CcdB is a toxin from Enterobacterales that poisons DNA gyrase. The site considered here centers on a loop and short helix near its N-terminus, rich in arginine and lysine, together with neighboring strands and a second short helix. The binder is an antibody Fv.

Target sequence: MSQFAVYKNRDRASAKRFPYLLDVQHDFLSSLATRMVIPLGLKTTSSLAEQERLILSFKIEEHEVLLMTPQMAGVTLSQLGEQVDDLGYCRDDIVGAMDFLLFGY

Starting design: VH: QVELVQSGAEVKKPGESLKISCKGSGYTSFVDFVGWVRQAPGKGLEWMGEIYISDGSTEYSPSFQGQVTISADKSISTAYLQWSSLKASDTAMYYCARTGESNGAFEYWGQGTLVTVSS VL: DIALTQPASVSGSPGQSITISCTGTSSDPGFMNYVSWYQQHPGKAPKLMIYEVNKRPSGVSNRFSGSKSGNTASLTISGLQAEDEADYYCSSYSTSTNLEVFGGGTKLTVL

This is the structural model for those sequences.
Amino acid sequence: MSQFAVYKNRDRASAKRFPYLLDVQHDFLSSLATRMVIPLGLKTTSSLAEQERLILSFKIEEHEVLLMTPQMAGVTLSQLGEQVDDLGYCRDDIVGAMDFLLFGY
Amino acid sequence: QVELVQSGAEVKKPGESLKISCKGSGYTSFVDFVGWVRQAPGKGLEWMGEIYISDGSTEYSPSFQGQVTISADKSISTAYLQWSSLKASDTAMYYCARTGESNGAFEYWGQGTLVTVSS
Amino acid sequence: DIALTQPASVSGSPGQSITISCTGTSSDPGFMNYVSWYQQHPGKAPKLMIYEVNKRPSGVSNRFSGSKSGNTASLTISGLQAEDEADYYCSSYSTSTNLEVFGGGTKLTVL
Repeated sequence: MSQFAVYKNRDRASAKRFPYLLDVQHDFLSSLATRMVIPLGLKTTSSLAEQERLILSFKIEEHEVLLMTPQMAGVTLSQLGEQVDDLGYCRDDIVGAMDFLLFGY
Repeated sequence: QVELVQSGAEVKKPGESLKISCKGSGYTSFVDFVGWVRQAPGKGLEWMGEIYISDGSTEYSPSFQGQVTISADKSISTAYLQWSSLKASDTAMYYCARTGESNGAFEYWGQGTLVTVSS
Repeated sequence: DIALTQPASVSGSPGQSITISCTGTSSDPGFMNYVSWYQQHPGKAPKLMIYEVNKRPSGVSNRFSGSKSGNTASLTISGLQAEDEADYYCSSYSTSTNLEVFGGGTKLTVL
């Protein structure tokens, strides 16, 4: 597990809405029983639209997905499937989205 | 159309191994969970566990953990249920079931595989 | 501990409405949000009738409806017909444990 790794979502109840989970928890905190994640929803079926600073767009496994920042959540480790990507190169944009959500700037 | 086709009925003796299959076709979603459901004669449905075909990750009911193995071969869209040593109490109908547009629910079901284990 | 409890049987006359209950024992507040209902005729595979409490898959009659209140979900069948005679199972999926549970089943008899 590492910060900004992208995993498949093992939670069957939510996997169609959110096929991927982006790990945003710092690596120094990897001993916790949970990870803080932001779900990635398919752009074609998501209820949110791309929005500068808050709802970002990425391409994962040939699918366009949206960073569903307002739905950030803690999940158990069993909910994290196979790692399929890493968005570390987008760190500043992702941290910016979280800062905007939480602090408004 | 989505179809799940299971392998044929089996008649076995206690202690024998068995692997039954569930082959899917016509599926267009990349999210694909296949579950196995047991129904003993005259009894209700019991969820045994499931597999995410794409990465092979599994979940088992505590009642079946360590008693069966669920696996898949994604290249042929096939899930498997396997026993290393059958018991008479394994006599049941076994269904595979697959999620679809009804997220979180088993929308598609195989025809069932009857397994009979008798001494 | 996760379980779903259904009555063993219910009955009704053609043209009437009946309701089948499904009560959860989990303290997980979201558990009953994922209730599904399955119809099973003798010798046949189950068929999905309702998912996510009250949604119908394509091809399922609007005579079938679902609801919940607290820890109890309900399947309502209006305008009963002879072919509705079957076993009905509720199920739900726990997002906290990744486990699914079926209820014990309810035999519907149409008199």

HC and LC mark the antibody's heavy and light chains, each numbered sequentially, and residues without a chain label belong to CcdB. All structures and outcomes here are computer predictions, not measurements.

In the starting model, CcdB's R12 sits among HC F33, HC T99, HC F106 and LC Y93, and forms salt bridges with HC E50 and LC E100. HC F30 rests on P19, L42 and H63, CDR-H2 meets K8 and R10, and CDR-H3 reaches A13 and K16. Each trial makes a substitution in the working design, the best one so far, and is judged against it.

The first trial, LC T95S in CDR-L3, raises predicted affinity. Threonine rests against D11, whereas serine forms a hydrogen bond with it. Both have a hydroxyl, so removing threonine's methyl group may simply ease the fit beside the target loop. The substitution is kept.

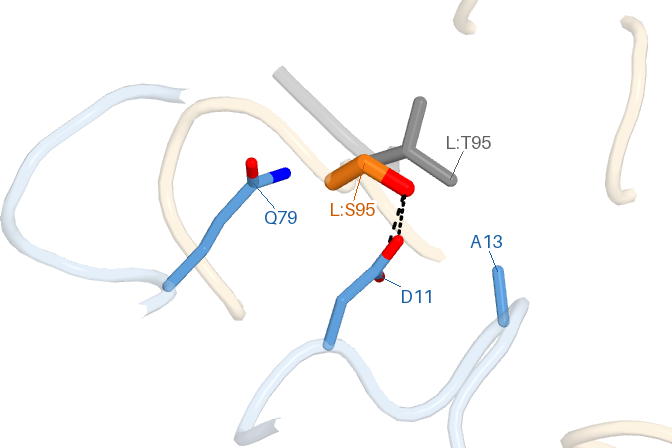
LC T95S beside CcdB's D11, A13 and Q79, with the old side chain in gray, the new in orange and target residues in blue. Dashes in these pictures mark polar contacts in a single prediction; only those that persist from model to model count as bonds in the text.

With HC S57G in CDR-H2, predicted affinity is higher again. Serine's hydrogen bond to R10 disappears, and glycine only grazes that residue. Nearby, however, HC D55 now lies against E82 and hydrogen bonds to its backbone. Glycine's flexibility may let the loop settle into a better position, and it joins the working design.

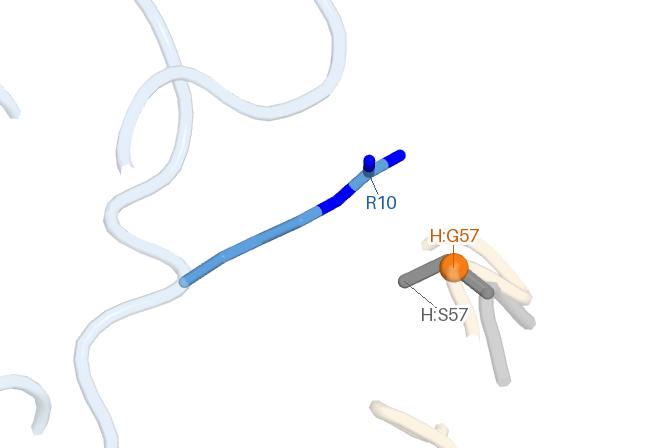
HC S57G next to CcdB's R10.

LC S95T, which restores the original threonine, makes predicted affinity much lower. Serine hydrogen bonds to D11, but the threonine variant cannot be placed reliably on the target, so its contacts offer no explanation. The direction agrees with the first trial, though the effect is larger in this background. Serine stays.

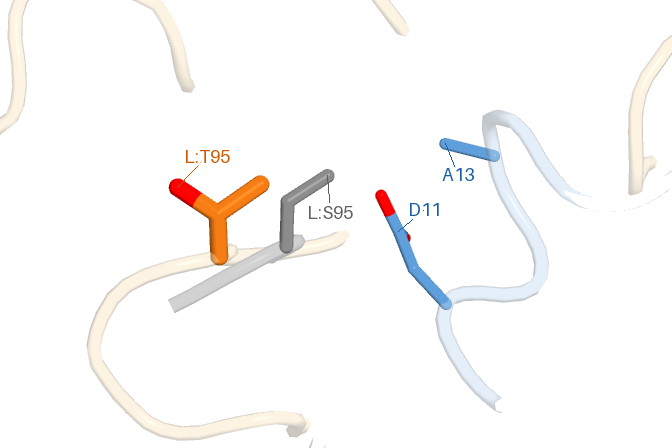
LC S95T near CcdB's D11 and A13, with the variant laid onto the earlier design's pose.

Next, HC V31G in CDR-H1 leaves predicted affinity about the same. Valine lies against A15, K16 and P19, while glycine only brushes the first two. Some packing is lost elsewhere too, but HC D32 gains a salt bridge with K16, which may compensate. The working design retains valine.

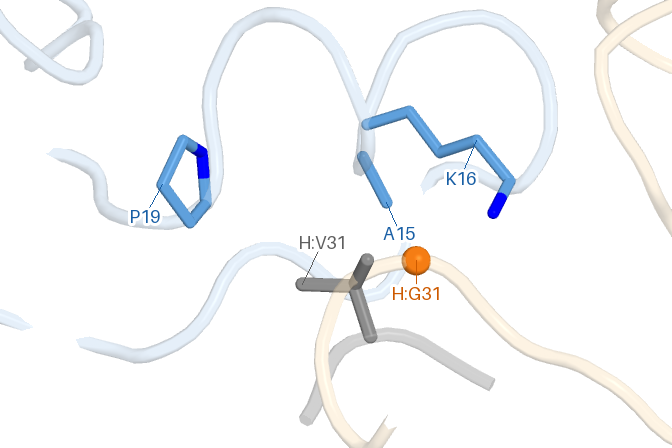
HC V31G with A15, K16 and P19 of CcdB.

For HC F33Y, also in CDR-H1, predicted affinity is far lower. Phenylalanine touches R10, R12 and A15. Tyrosine hydrogen bonds to the backbone of R10 but keeps only the packing with R12, and HC E50 and HC F30 lose packing with R12 and Y20, respectively. The added hydroxyl probably disturbs a snug fit that one new bond cannot repay. Phenylalanine remains.

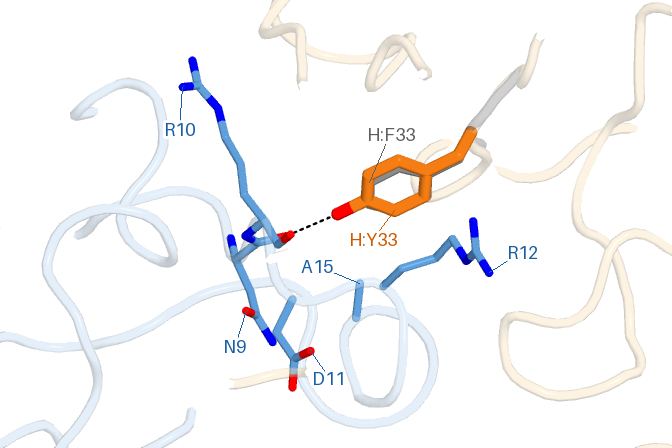
HC F33Y among CcdB's N9, R10, D11, R12 and A15.

Back in CDR-L3, LC N98L gives higher predicted affinity. Asparagine hydrogen bonds to S78 and the backbone of R10, while leucine lies across R10, D11 and S78. Even charged and polar residues have carbon surfaces, and covering them may be worth more than hydrogen bonds that water could also supply. Leucine is carried forward, although HC F30 loses contact with Y20 and LC Y93 with D11.

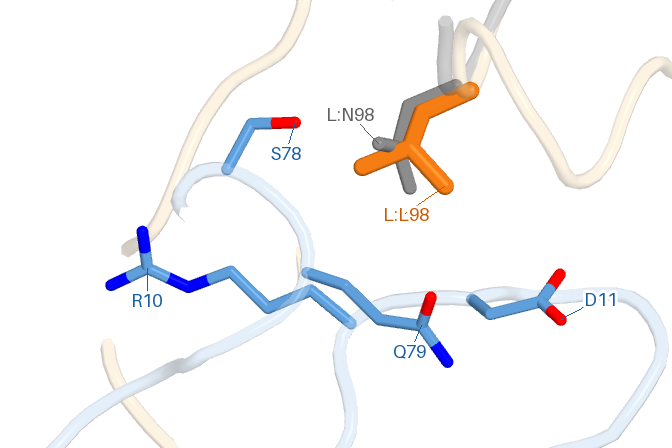
LC N98L alongside CcdB's R10, D11, S78 and Q79.

HC S102E, in CDR-H3, also raises predicted affinity. Serine has no lasting contact with the target, and glutamate only skims K16. The larger changes are in its neighbors: HC T99 and the backbone of HC N103 gain hydrogen bonds to K16, as HC N103 releases A13. Farther away, HC F30 regains Y20 and HC Y52 loses R10. The added negative charge may help arrange the loop around the lysine, and the substitution is kept.

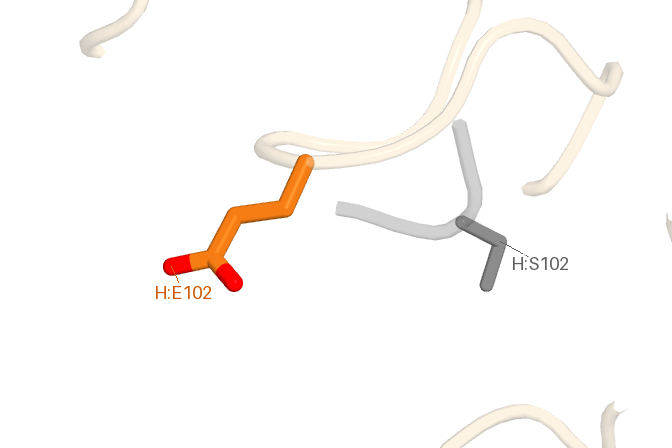
HC S102E, with the old binder laid onto the new pose and no target residue close enough to draw.

The next trial, HC Y52S in CDR-H2, lowers predicted affinity. The tyrosine ring lies against K8, whereas serine makes no consistent contact, and HC D55 loses its packing with K8 as well. HC V31 picks up P19, but that apparently cannot replace a broad ring along the lysine's long side chain. Tyrosine is retained.

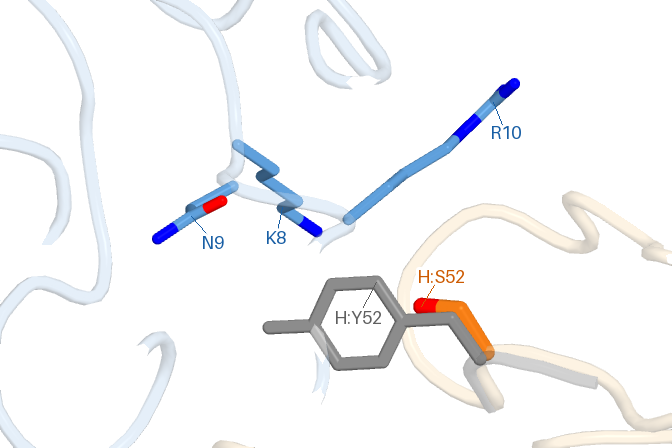
HC Y52S near K8, N9 and R10 of CcdB.

In the same loop, HC D55F yields lower predicted affinity. By now the aspartate touches K8 and E82, forms a salt bridge with R10 and hydrogen bonds to the backbone of E82. Phenylalanine covers K8, R10, G81 and E82 but can make neither polar interaction. HC T58 and HC E59 pick up R10, while HC S54 loses contacts with K8 and HC F33 with R10. Charge and hydrogen bonding seem to matter more than bulk here, so aspartate stays.

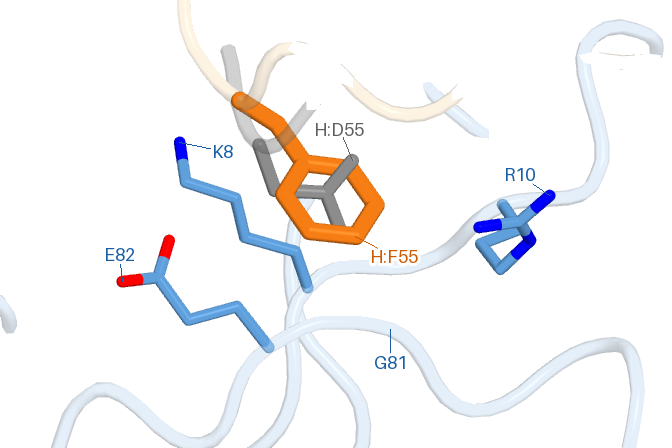
HC D55F with CcdB's K8, R10, G81 and E82.

Shortening an acidic side chain in CDR-H2 with HC E50D makes little difference to predicted affinity. Aspartate loses glutamate's packing against R12 but preserves the salt bridge, and LC Y93 gains a hydrogen bond to D11. This suggests that either acid can supply the charge R12 needs. The working design keeps glutamate.

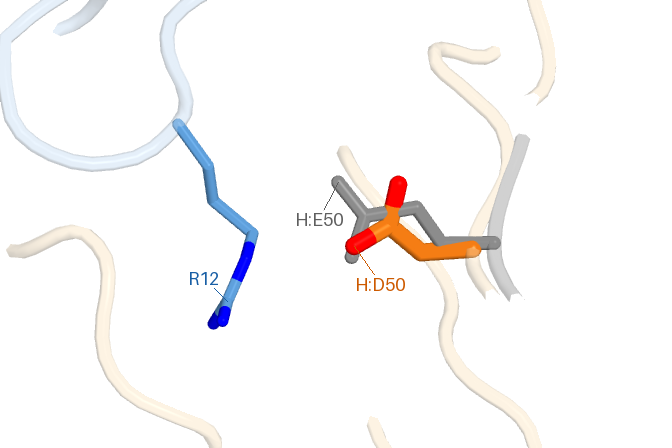
HC E50D beside CcdB's R12.

With HC F30N in CDR-H1, predicted affinity falls. Phenylalanine spans P19, Y20, L42 and H63, while asparagine barely reaches H63. A small polar amide is probably a poor match for this largely hydrophobic patch, and the substitution is dropped.

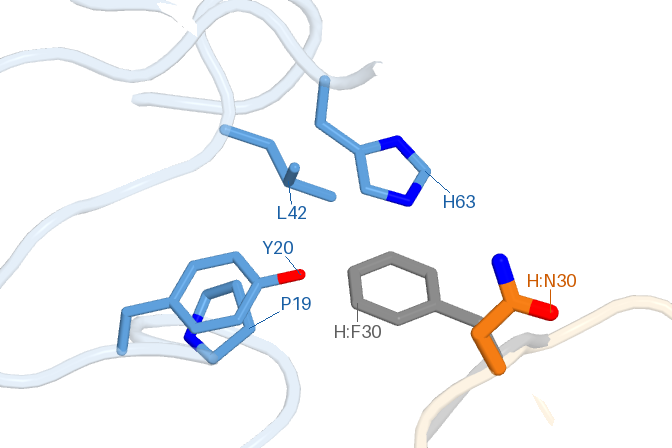
HC F30N facing P19, Y20, L42 and H63 of CcdB.

HC F106W in CDR-H3 leaves predicted affinity roughly unchanged. Both rings sit against R12, and the larger one finds no additional partner. There appears to be room for tryptophan but no benefit from it, so phenylalanine stays.

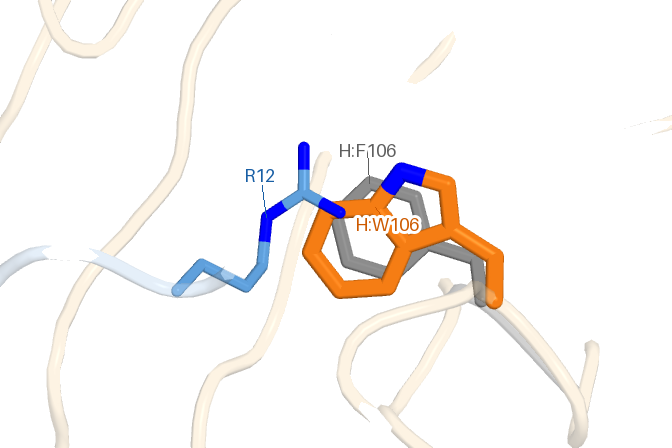
HC F106W next to CcdB's R12.

Returning to CDR-H2, HC D55T lowers predicted affinity sharply. Aspartate's links to K8, R10 and E82 vanish and the antibody shifts on the target, with threonine instead touching T45 and hydrogen bonding to the backbone of T44. HC F30, HC F33 and HC S54 also lose contacts. Both neutral replacements thus fall short, which suggests that the aspartate helps anchor this loop. It is retained.

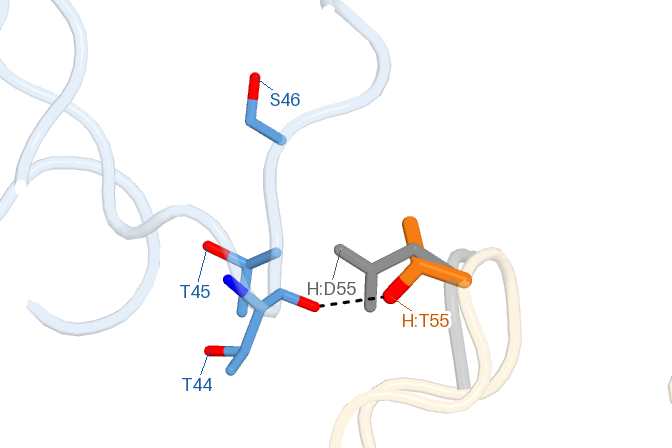
HC D55T near CcdB's T44, T45 and S46, with the old binder laid onto the new pose.

After LC S95G in CDR-L3, predicted affinity is about level. Glycine gives up the hydrogen bond to D11 and makes only glancing contact with D11 and Q79. That bond therefore looks dispensable, and serine's advantage over threonine more likely comes from being small and unbranched. Serine remains in place.

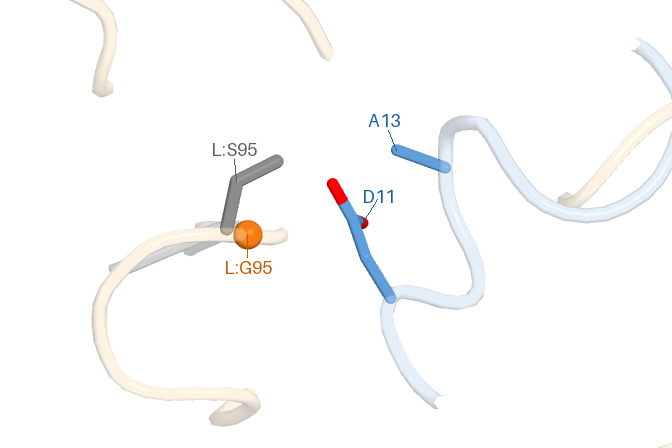
LC S95G beside D11 and A13 of CcdB.

HC V31I in CDR-H1 produces no clear change in predicted affinity. Isoleucine keeps valine's contacts with A15 and K16 and adds P19. Since glycine made little difference too, side-chain packing here seems to count for little. Valine is kept.

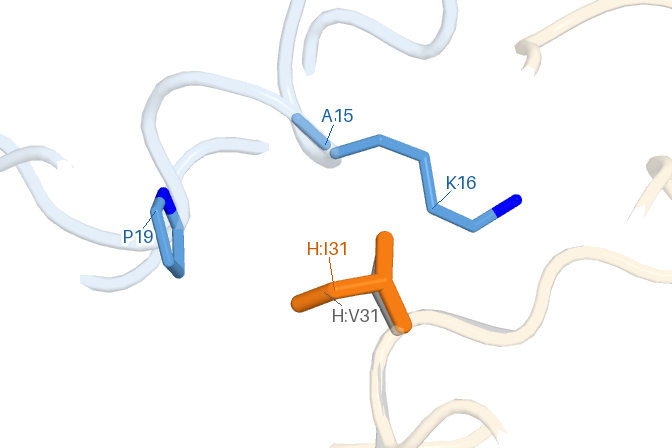
HC V31I with CcdB's A15, K16 and P19.

The best design overall carries HC S57G + HC S102E + LC T95S + LC N98L. Its predicted affinity is much higher than that of the starting design, and its interface is modelled with confidence.

Final design: VH: QVELVQSGAEVKKPGESLKISCKGSGYTSFVDFVGWVRQAPGKGLEWMGEIYISDGGTEYSPSFQGQVTISADKSISTAYLQWSSLKASDTAMYYCARTGEENGAFEYWGQGTLVTVSS VL: DIALTQPASVSGSPGQSITISCTGTSSDPGFMNYVSWYQQHPGKAPKLMIYEVNKRPSGVSNRFSGSKSGNTASLTISGLQAEDEADYYCSSYSSSTLLEVFGGGTKLTVL

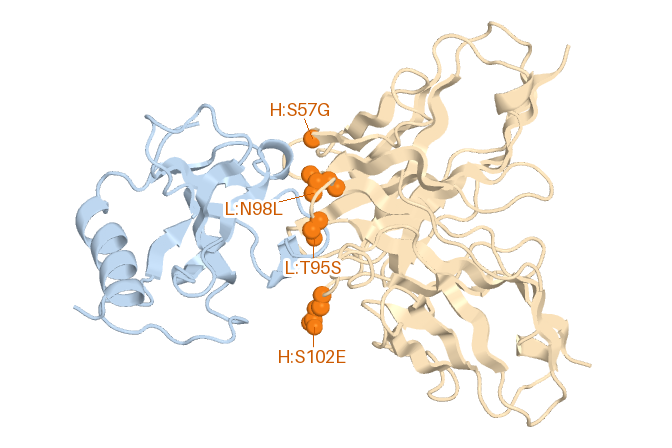
The whole final complex, with CcdB in pale blue, the antibody in pale orange and the side chains that differ from the start as orange spheres.

Taken together, the predictions favor a binder that meets CcdB's basic residues with acids and aromatic rings. Around R12, that means negative charges at HC 50 and LC 100, with rings at HC 33, HC 106 and LC 93, although the two LC positions were not varied. Either acid serves at HC 50, and phenylalanine or tryptophan at HC 106. K8 and R10 are best met by tyrosine at HC 52 and aspartate at HC 55, while glutamate is preferred at HC 102, near K16.

The models also favor phenylalanine at HC 30 over the hydrophobic patch, leucine at LC 98, glycine at HC 57, and serine or glycine at LC 95, while HC 31 tolerates a range of sizes. They argue against adding a hydroxyl to HC F33, putting threonine at LC 95, trading the rings at HC 30 or HC 52 for small polar side chains, and removing the charge from HC D55.